The starting design is a 113-residue nanobody that rests all three CDR loops, plus a little framework, against the strands and loops of an F5/8 type C domain-containing protein from Pseudomonadota.

Target sequence: MAKILVTKYENQADATVCEVAYESQADLCWYETPYEQQAQGDAKWLFVDYESQASFKIFKVKYEGQADIKAFQVKYPEQAGWRNAAHKFVGKMG

Starting design: QVQLQESGGGLVQPGGSLRLSCAASGTIFSLSSMGWYRQAPGKERELVASITSNGIPPYAESVEGRFTISRDNVKNTLYLQMNSLKPEDTAMYYCRDRTRNSWGQGTQVTVSS

Predicted structure:
């Protein structure tokens, strides 16, 4: 389950994430769910508030050159998934 | 980059109502997971209500049935309607963009007779 904490500082995070403007630029297309049972895999994200709840911690960065993951938010869960199947974080977020 | 401005706090008697607003800028508000948090003196900040980008609003048990979170994606504004207020609801209330971990400065709510 991808229970995602957005950290205040980069050194608290497992990866840096940059939001990109287009799906074609993304390593990962993600979908927001409020339900834990729907947060299966890496790409269906439940946001959490505490480190003890988190499966994966991210720090948001402004520029894609600084980012471990280029991310694009999608509207429908069927659109969620990795676009770069060789990415080093595949299978690591959930 | 993300700026959040709360308003609508104040002093109210028990049983009264307040409506908090949070104006957002510097973000794509319609894609943001948003939340209201509160912090009473000497206590940790706690989640009161959140609302997903799709509009699904989970609540803390202590406020369920009394508080209503909503969002207006045209005005980029998050709301918290607080009814049947109790002295225990006294706190600084904060708006948060959970997707980007950005906080507002807070608005004080005081429930006192």
């Amino acid at each position: 389950m991808a229970k995602i904490l957005v950290t205040k500082y980069e050194n608290q995070a497992d990866a840096t994430v940059c939001e990109v403007a287009y799906e074609s630029q993304a390593d990962l297309c993600w979908y927001e769910t409020p339900y834990e049972q729907q947060a299966q895999g890496d790409a269906k994200w439940l946001f959490v508030d505490y480190e003890s709840q988190a499966s994966f911690k991210i720090f948001k960065v402004k520029y894609e050159g600084q980012a471990d993951i280029k991310a694009f938010q999608v509207k429908y869960p069927e659109q969620a998934g990795w676009r770069n199947a060789a990415h080093k974080f595949v299978g690591k977020m959930g | 980059q993300v700026q959040l401005q709360e308003s609508g706090g104040g002093l109210v008697q028990p049983g009264g109502s307040l409506r908090l607003s949070c104006a957002a800028s510097g973000t794509i508000f319609s894609l943001s997971s948003m939340g209201w948090y509160r912090q009473a003196p000497g206590k940790e900040r706690e989640l009161v209500a959140s609302i997903t980008s799709n509009g699904i609003p989970p609540y803390a048990e202590s406020v369920e049935g009394r508080f209503t979170i909503s969002r207006d994606n045209v005005k980029n504004t998050l709301y918290l309607q607080m009814n049947s207020l109790k002295p225990e609801d006294t706190a600084m209330y904060y708006c948060r963009d959970r997707t980007r971990n950005s906080w507002g400065q807070g608005t004080q709510v005081t429930v006192s007779s």

CDR1 and CDR2 gather around the target's Glu32, Pro34 and Gln73. CDR3 covers the target's Phe47 and reaches Val6, Glu19, Lys60 and Asp49, which also meets the binder's framework Tyr37. Numbering is sequential along each chain, with no antibody scheme. Every structure and binding effect here is computed, not measured.

In the S53D mutant, the binder's predicted hold on the target is far weaker. Ser53, in CDR2, hydrogen-bonds to the target's Glu32 and Gln73. The mutant cannot be placed reliably, but repulsion between aspartate and Glu32 is a plausible cause.

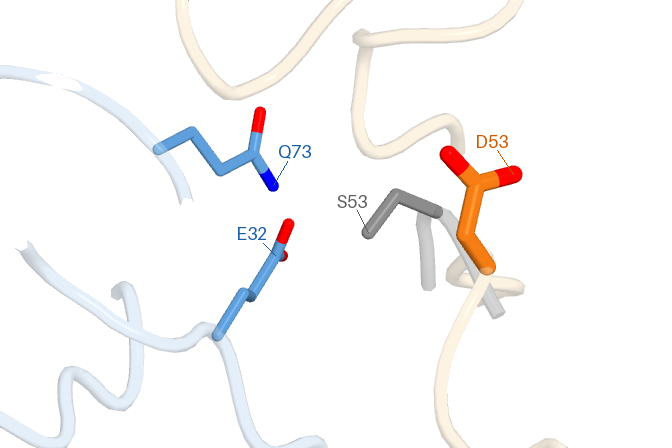
S53D beside target Glu32 and Gln73, with the old side chain gray, the new one orange and target residues blue. Here and below, any dashes link polar atoms that lie close in one sampled model; some don't hold up in repeat predictions, and the text doesn't count them.

Given R98T and R100D, the mutant is expected to fall short of the incumbent, our best design so far. In CDR3, Arg98 lies against the target's Phe47 and pairs with Asp49, while Arg100 pairs with the target's Glu19. Losing positive charge may hurt, but the new pose is uncertain and the two effects are entangled.

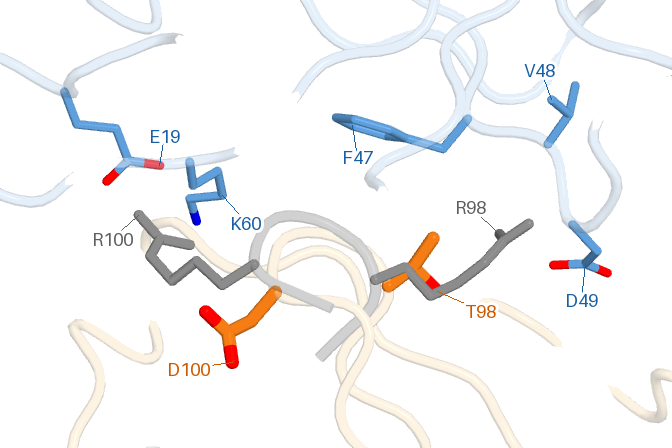
R98T and R100D with target Glu19, Phe47, Asp49 and Lys60.

For S53N, computed affinity shows no real departure from the incumbent. Asparagine finds no lasting partner, and CDR2 rearranges: Ile56 leaves the target's Pro34 and Tyr35, while the binder's Asn54 and Pro57 pick up contacts, perhaps in compensation. Serine stays.

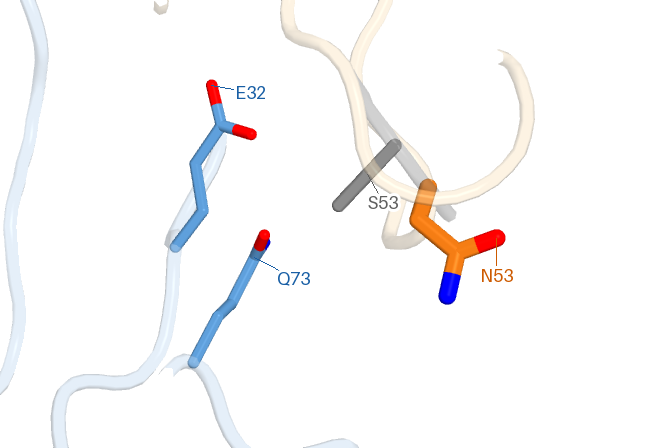
S53N with target Glu32 and Gln73.

When R96K is introduced, predicted binding improves, making this the incumbent. Either side chain forms a salt bridge from CDR3 to the target's Asp49. Elsewhere, Thr99 leaves the target's Trp30 and Arg100 approaches the target's Lys60, neither of which explains the gain.

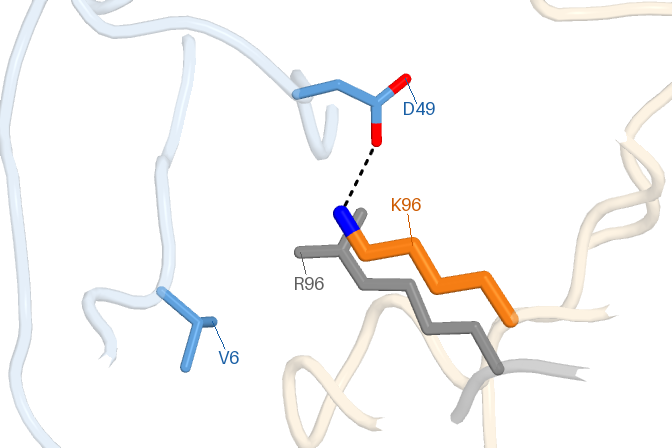
R96K with target Val6 and Asp49.

With S33D, the modelled hold is far weaker. Ser33, in CDR1, hydrogen-bonds to the target's Glu32 and nestles against Phe47. No dependable pose emerges for the mutant, but a carboxylate probably sits badly between an acid and an aromatic ring.

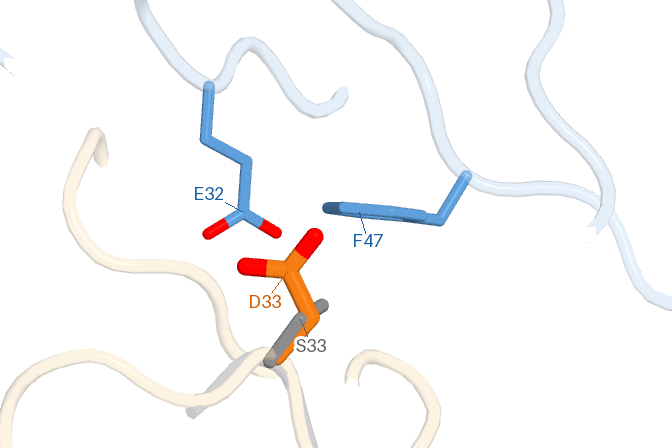
S33D laid onto the earlier design's pose, with target Glu32 and Phe47.

The R100N mutant is expected to bind better than the incumbent, and replaces it. Arg100 pairs with the target's Glu19 but also lies near the positive Lys60. Asparagine gives up the salt bridge and hydrogen-bonds to that lysine, suggesting that relief from repulsion outweighs the lost pairing.

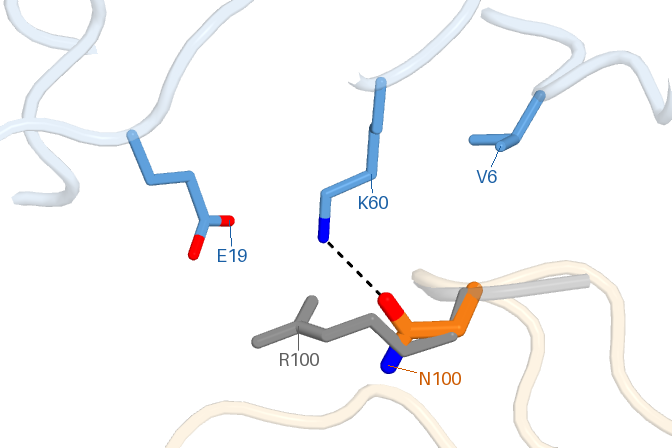
R100N with target Val6, Glu19 and Lys60.

For N54Q with T99S, computed affinity improves, and both substitutions carry forward. In CDR2, the longer Gln54 keeps a hydrogen bond to the backbone of the target's Lys75 and adds packing against it. In CDR3, where Thr99 only grazes the target, Ser99 bonds through its backbone to the target's Lys60, while Asn100 loses its bond there. Either substitution could be responsible.

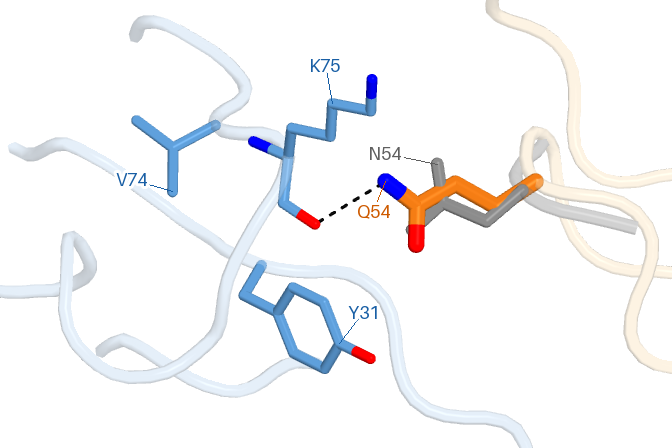
N54Q with target Tyr31, Val74 and Lys75.

Introducing L31Y leaves predicted binding essentially unchanged. By now this CDR1 position only brushes the target's Gln73, whether as leucine or tyrosine, so it probably contributes little. Leucine stays.

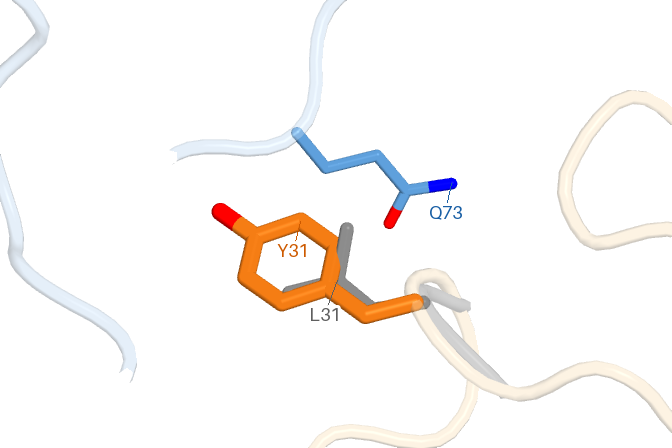
L31Y with target Gln73.

In the Q54Y mutant, the modelled grip is weaker. Tyrosine abandons the target's Lys75 to pack and hydrogen-bond with Tyr31 and Glu32, and the binder's Ser53 loses a hydrogen bond to Glu32. The new contacts apparently do not repay the old.

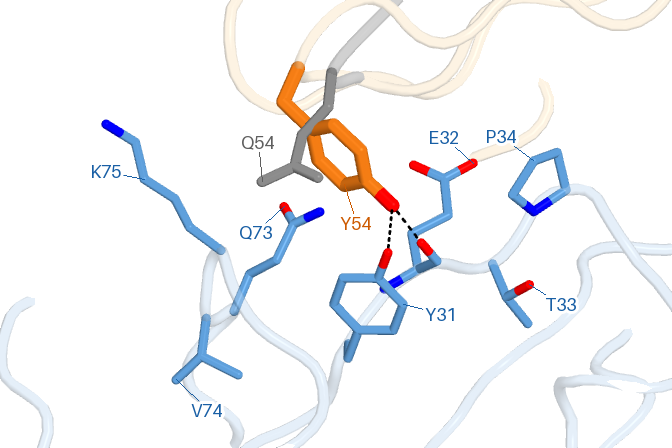
Q54Y with target Tyr31, Glu32 and Lys75.

Given R98T alone, binding is expected to fall far short of the incumbent's. Threonine still touches the target's Phe47 but lacks arginine's hydrogen bond to that residue's backbone and its salt bridge to Asp49. A short, neutral side chain seems ill-suited to this aromatic and acidic patch.

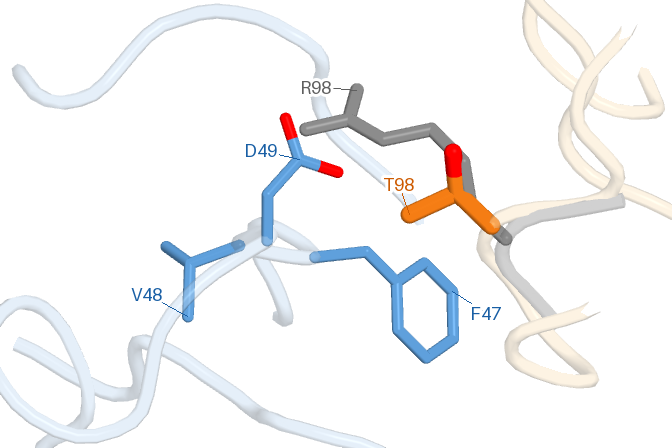
R98T with target Phe47, Val48 and Asp49.

For P58V, computed affinity rises, and valine joins the incumbent. Both residues sit against the target's Pro34 from the end of CDR2, so the contacts offer no clear explanation. A snugger hydrophobic fit or a freer backbone is possible.

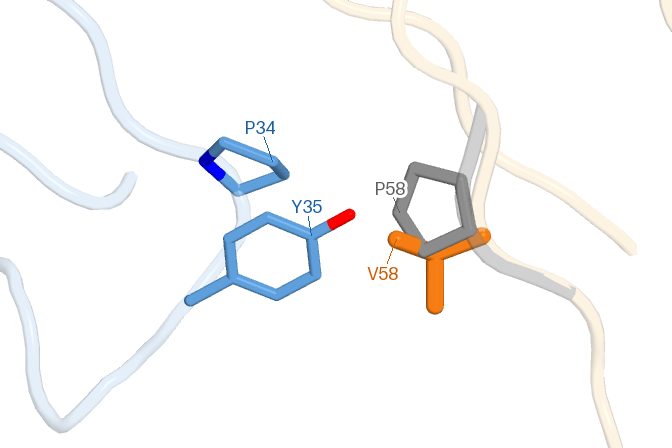
P58V with target Pro34 and Tyr35.

When N101I is introduced, predicted binding is greatly weakened. Asn101, in CDR3, rests on the target's Val6 and hydrogen-bonds to its backbone. Isoleucine spreads across Val6, Thr7 and Lys8 but cannot make that bond, which is probably the cost. The binder's Gln54 also loses its packing against the target's Lys75.

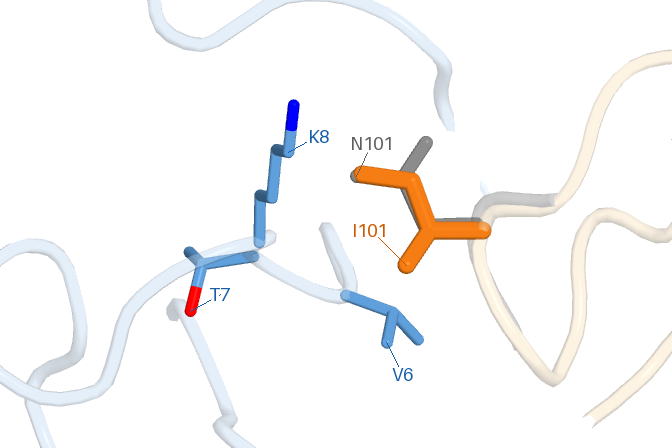
N101I with target Val6, Thr7 and Lys8.

With R98K, the modelled hold is about the same, and arginine stays. Like threonine, lysine keeps contact with the target's Phe47 while losing the backbone bond and the Asp49 salt bridge. Those losses alone therefore cannot explain R98T; length or positive charge may be what matters.

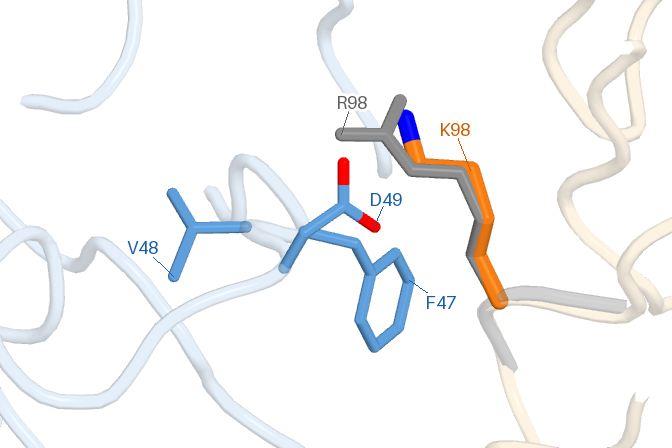
R98K with target Phe47, Val48 and Asp49.

The N101D mutant is expected to bind less well than the incumbent. Aspartate merely skims the target's Val6, Thr7 and Lys8. It has asparagine's shape but cannot donate a hydrogen bond, which likely explains the lost link to the Val6 backbone.

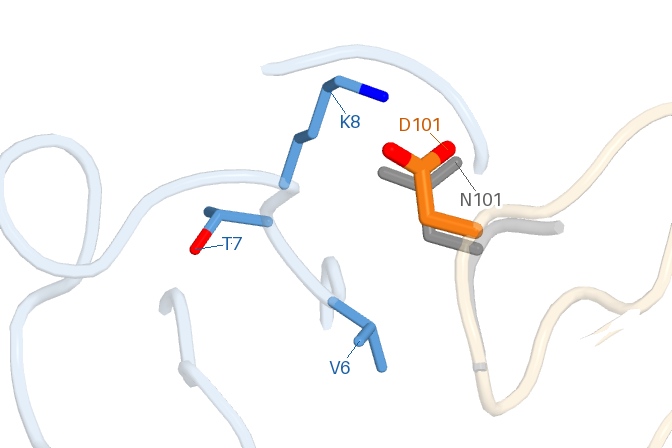
N101D with target Val6, Thr7 and Lys8.

For T52D, computed affinity declines steeply. This CDR2 position lies against the target's Glu32 and Pro34, and aspartate stays there, putting two negative charges side by side. Repulsion may unsettle the loop, since Gln54 leaves the target's Lys75 and Val58 leaves the target's Pro34.

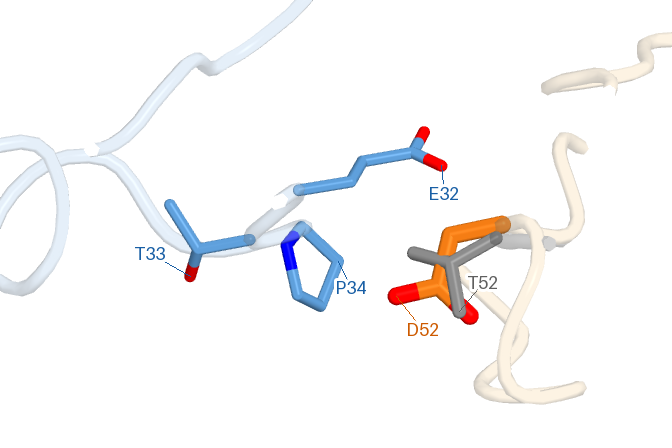
T52D with target Glu32, Thr33 and Pro34.

When S53N is introduced into the present incumbent, predicted binding weakens. Asparagine keeps its backbone bond to the target's Glu32 and reaches Gln73, but serine's side-chain bond to Glu32 is gone. The same substitution is neutral in the starting design, perhaps because that version of CDR2 can rearrange to compensate.

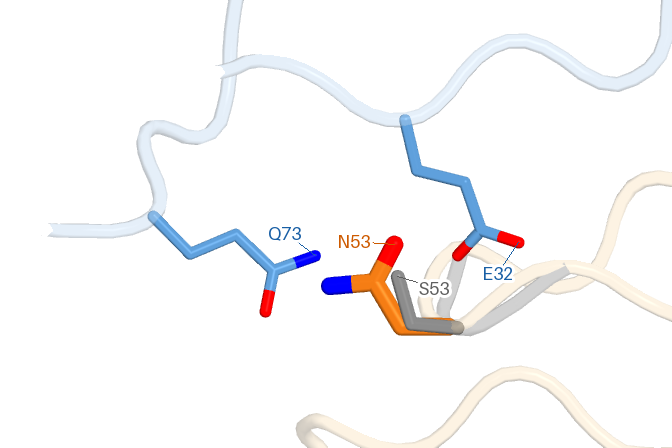
S53N with target Glu32 and Gln73.

In the N101V mutant, the modelled hold is weaker. Valine leans on the target's Val6 and Thr7 without bonding to the backbone. As with isoleucine and aspartate, the missing hydrogen-bond donor is the likely problem.

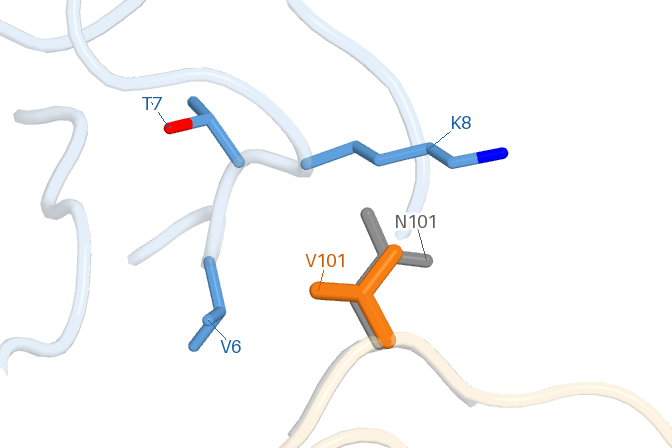
N101V with target Val6, Thr7 and Lys8.

Given K96R and S99G, binding is expected to trail the incumbent's. The salt bridge to the target's Asp49 and the backbone bond to Lys60 both survive, so the contacts leave this unexplained. The result fits the earlier preference for Lys96, though glycine's flexibility could also contribute.

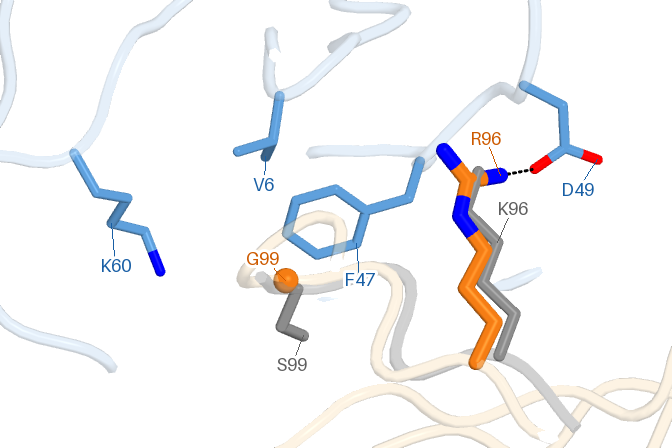
K96R and S99G with target Val6, Phe47, Asp49 and Lys60.

For S53Y, computed affinity declines. Tyrosine lies across the target's Glu32, Gln73 and Lys75 and bonds to the backbone of Val74 and Lys75. However, serine's side-chain bonds disappear and the binder's Gln54 loses Lys75, suggesting that the ring displaces a useful neighbor.

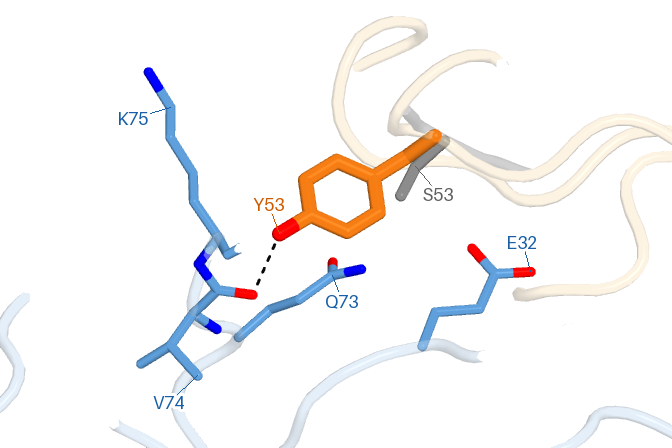
S53Y with target Glu32, Gln73, Val74 and Lys75.

The best design overall carries N54Q, P58V, R96K, T99S and R100N. It is predicted to bind far better than the start, with a confidently modelled interface.

Final design: QVQLQESGGGLVQPGGSLRLSCAASGTIFSLSSMGWYRQAPGKERELVASITSQGIPVYAESVEGRFTISRDNVKNTLYLQMNSLKPEDTAMYYCKDRSNNSWGQGTQVTVSS

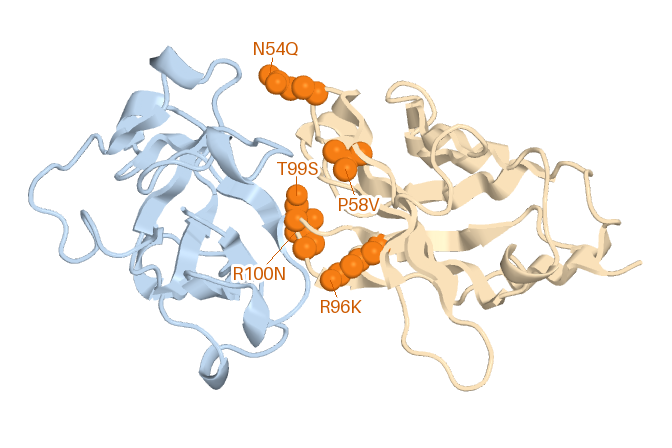
The final complex, with the target pale blue, the binder pale orange and side chains that differ from the start as orange spheres.

Around the target's Glu32, the predictions favor small, neutral hydroxyl side chains: the binder's Ser33, Thr52 and Ser53. Nearby, the favored design sets Gln54 against the target's Lys75 and the aliphatic Ile56 and Val58 against its Pro34. The target's Phe47 and Asp49 are best served by Tyr37, Lys96 and a long, positive side chain at binder position 98. Near the target's Lys60, the neutral Ser99 and Asn100 fit, while position 101 favors asparagine, which can donate a hydrogen bond to the target's Val6 backbone.

The predictions argue against acids near the target's Glu32 and arginine beside its Lys60. On the binder, they also disfavor tyrosine at 53 or 54, threonine at 98, and trading the amide at 101 for an acid or for extra hydrophobic contact.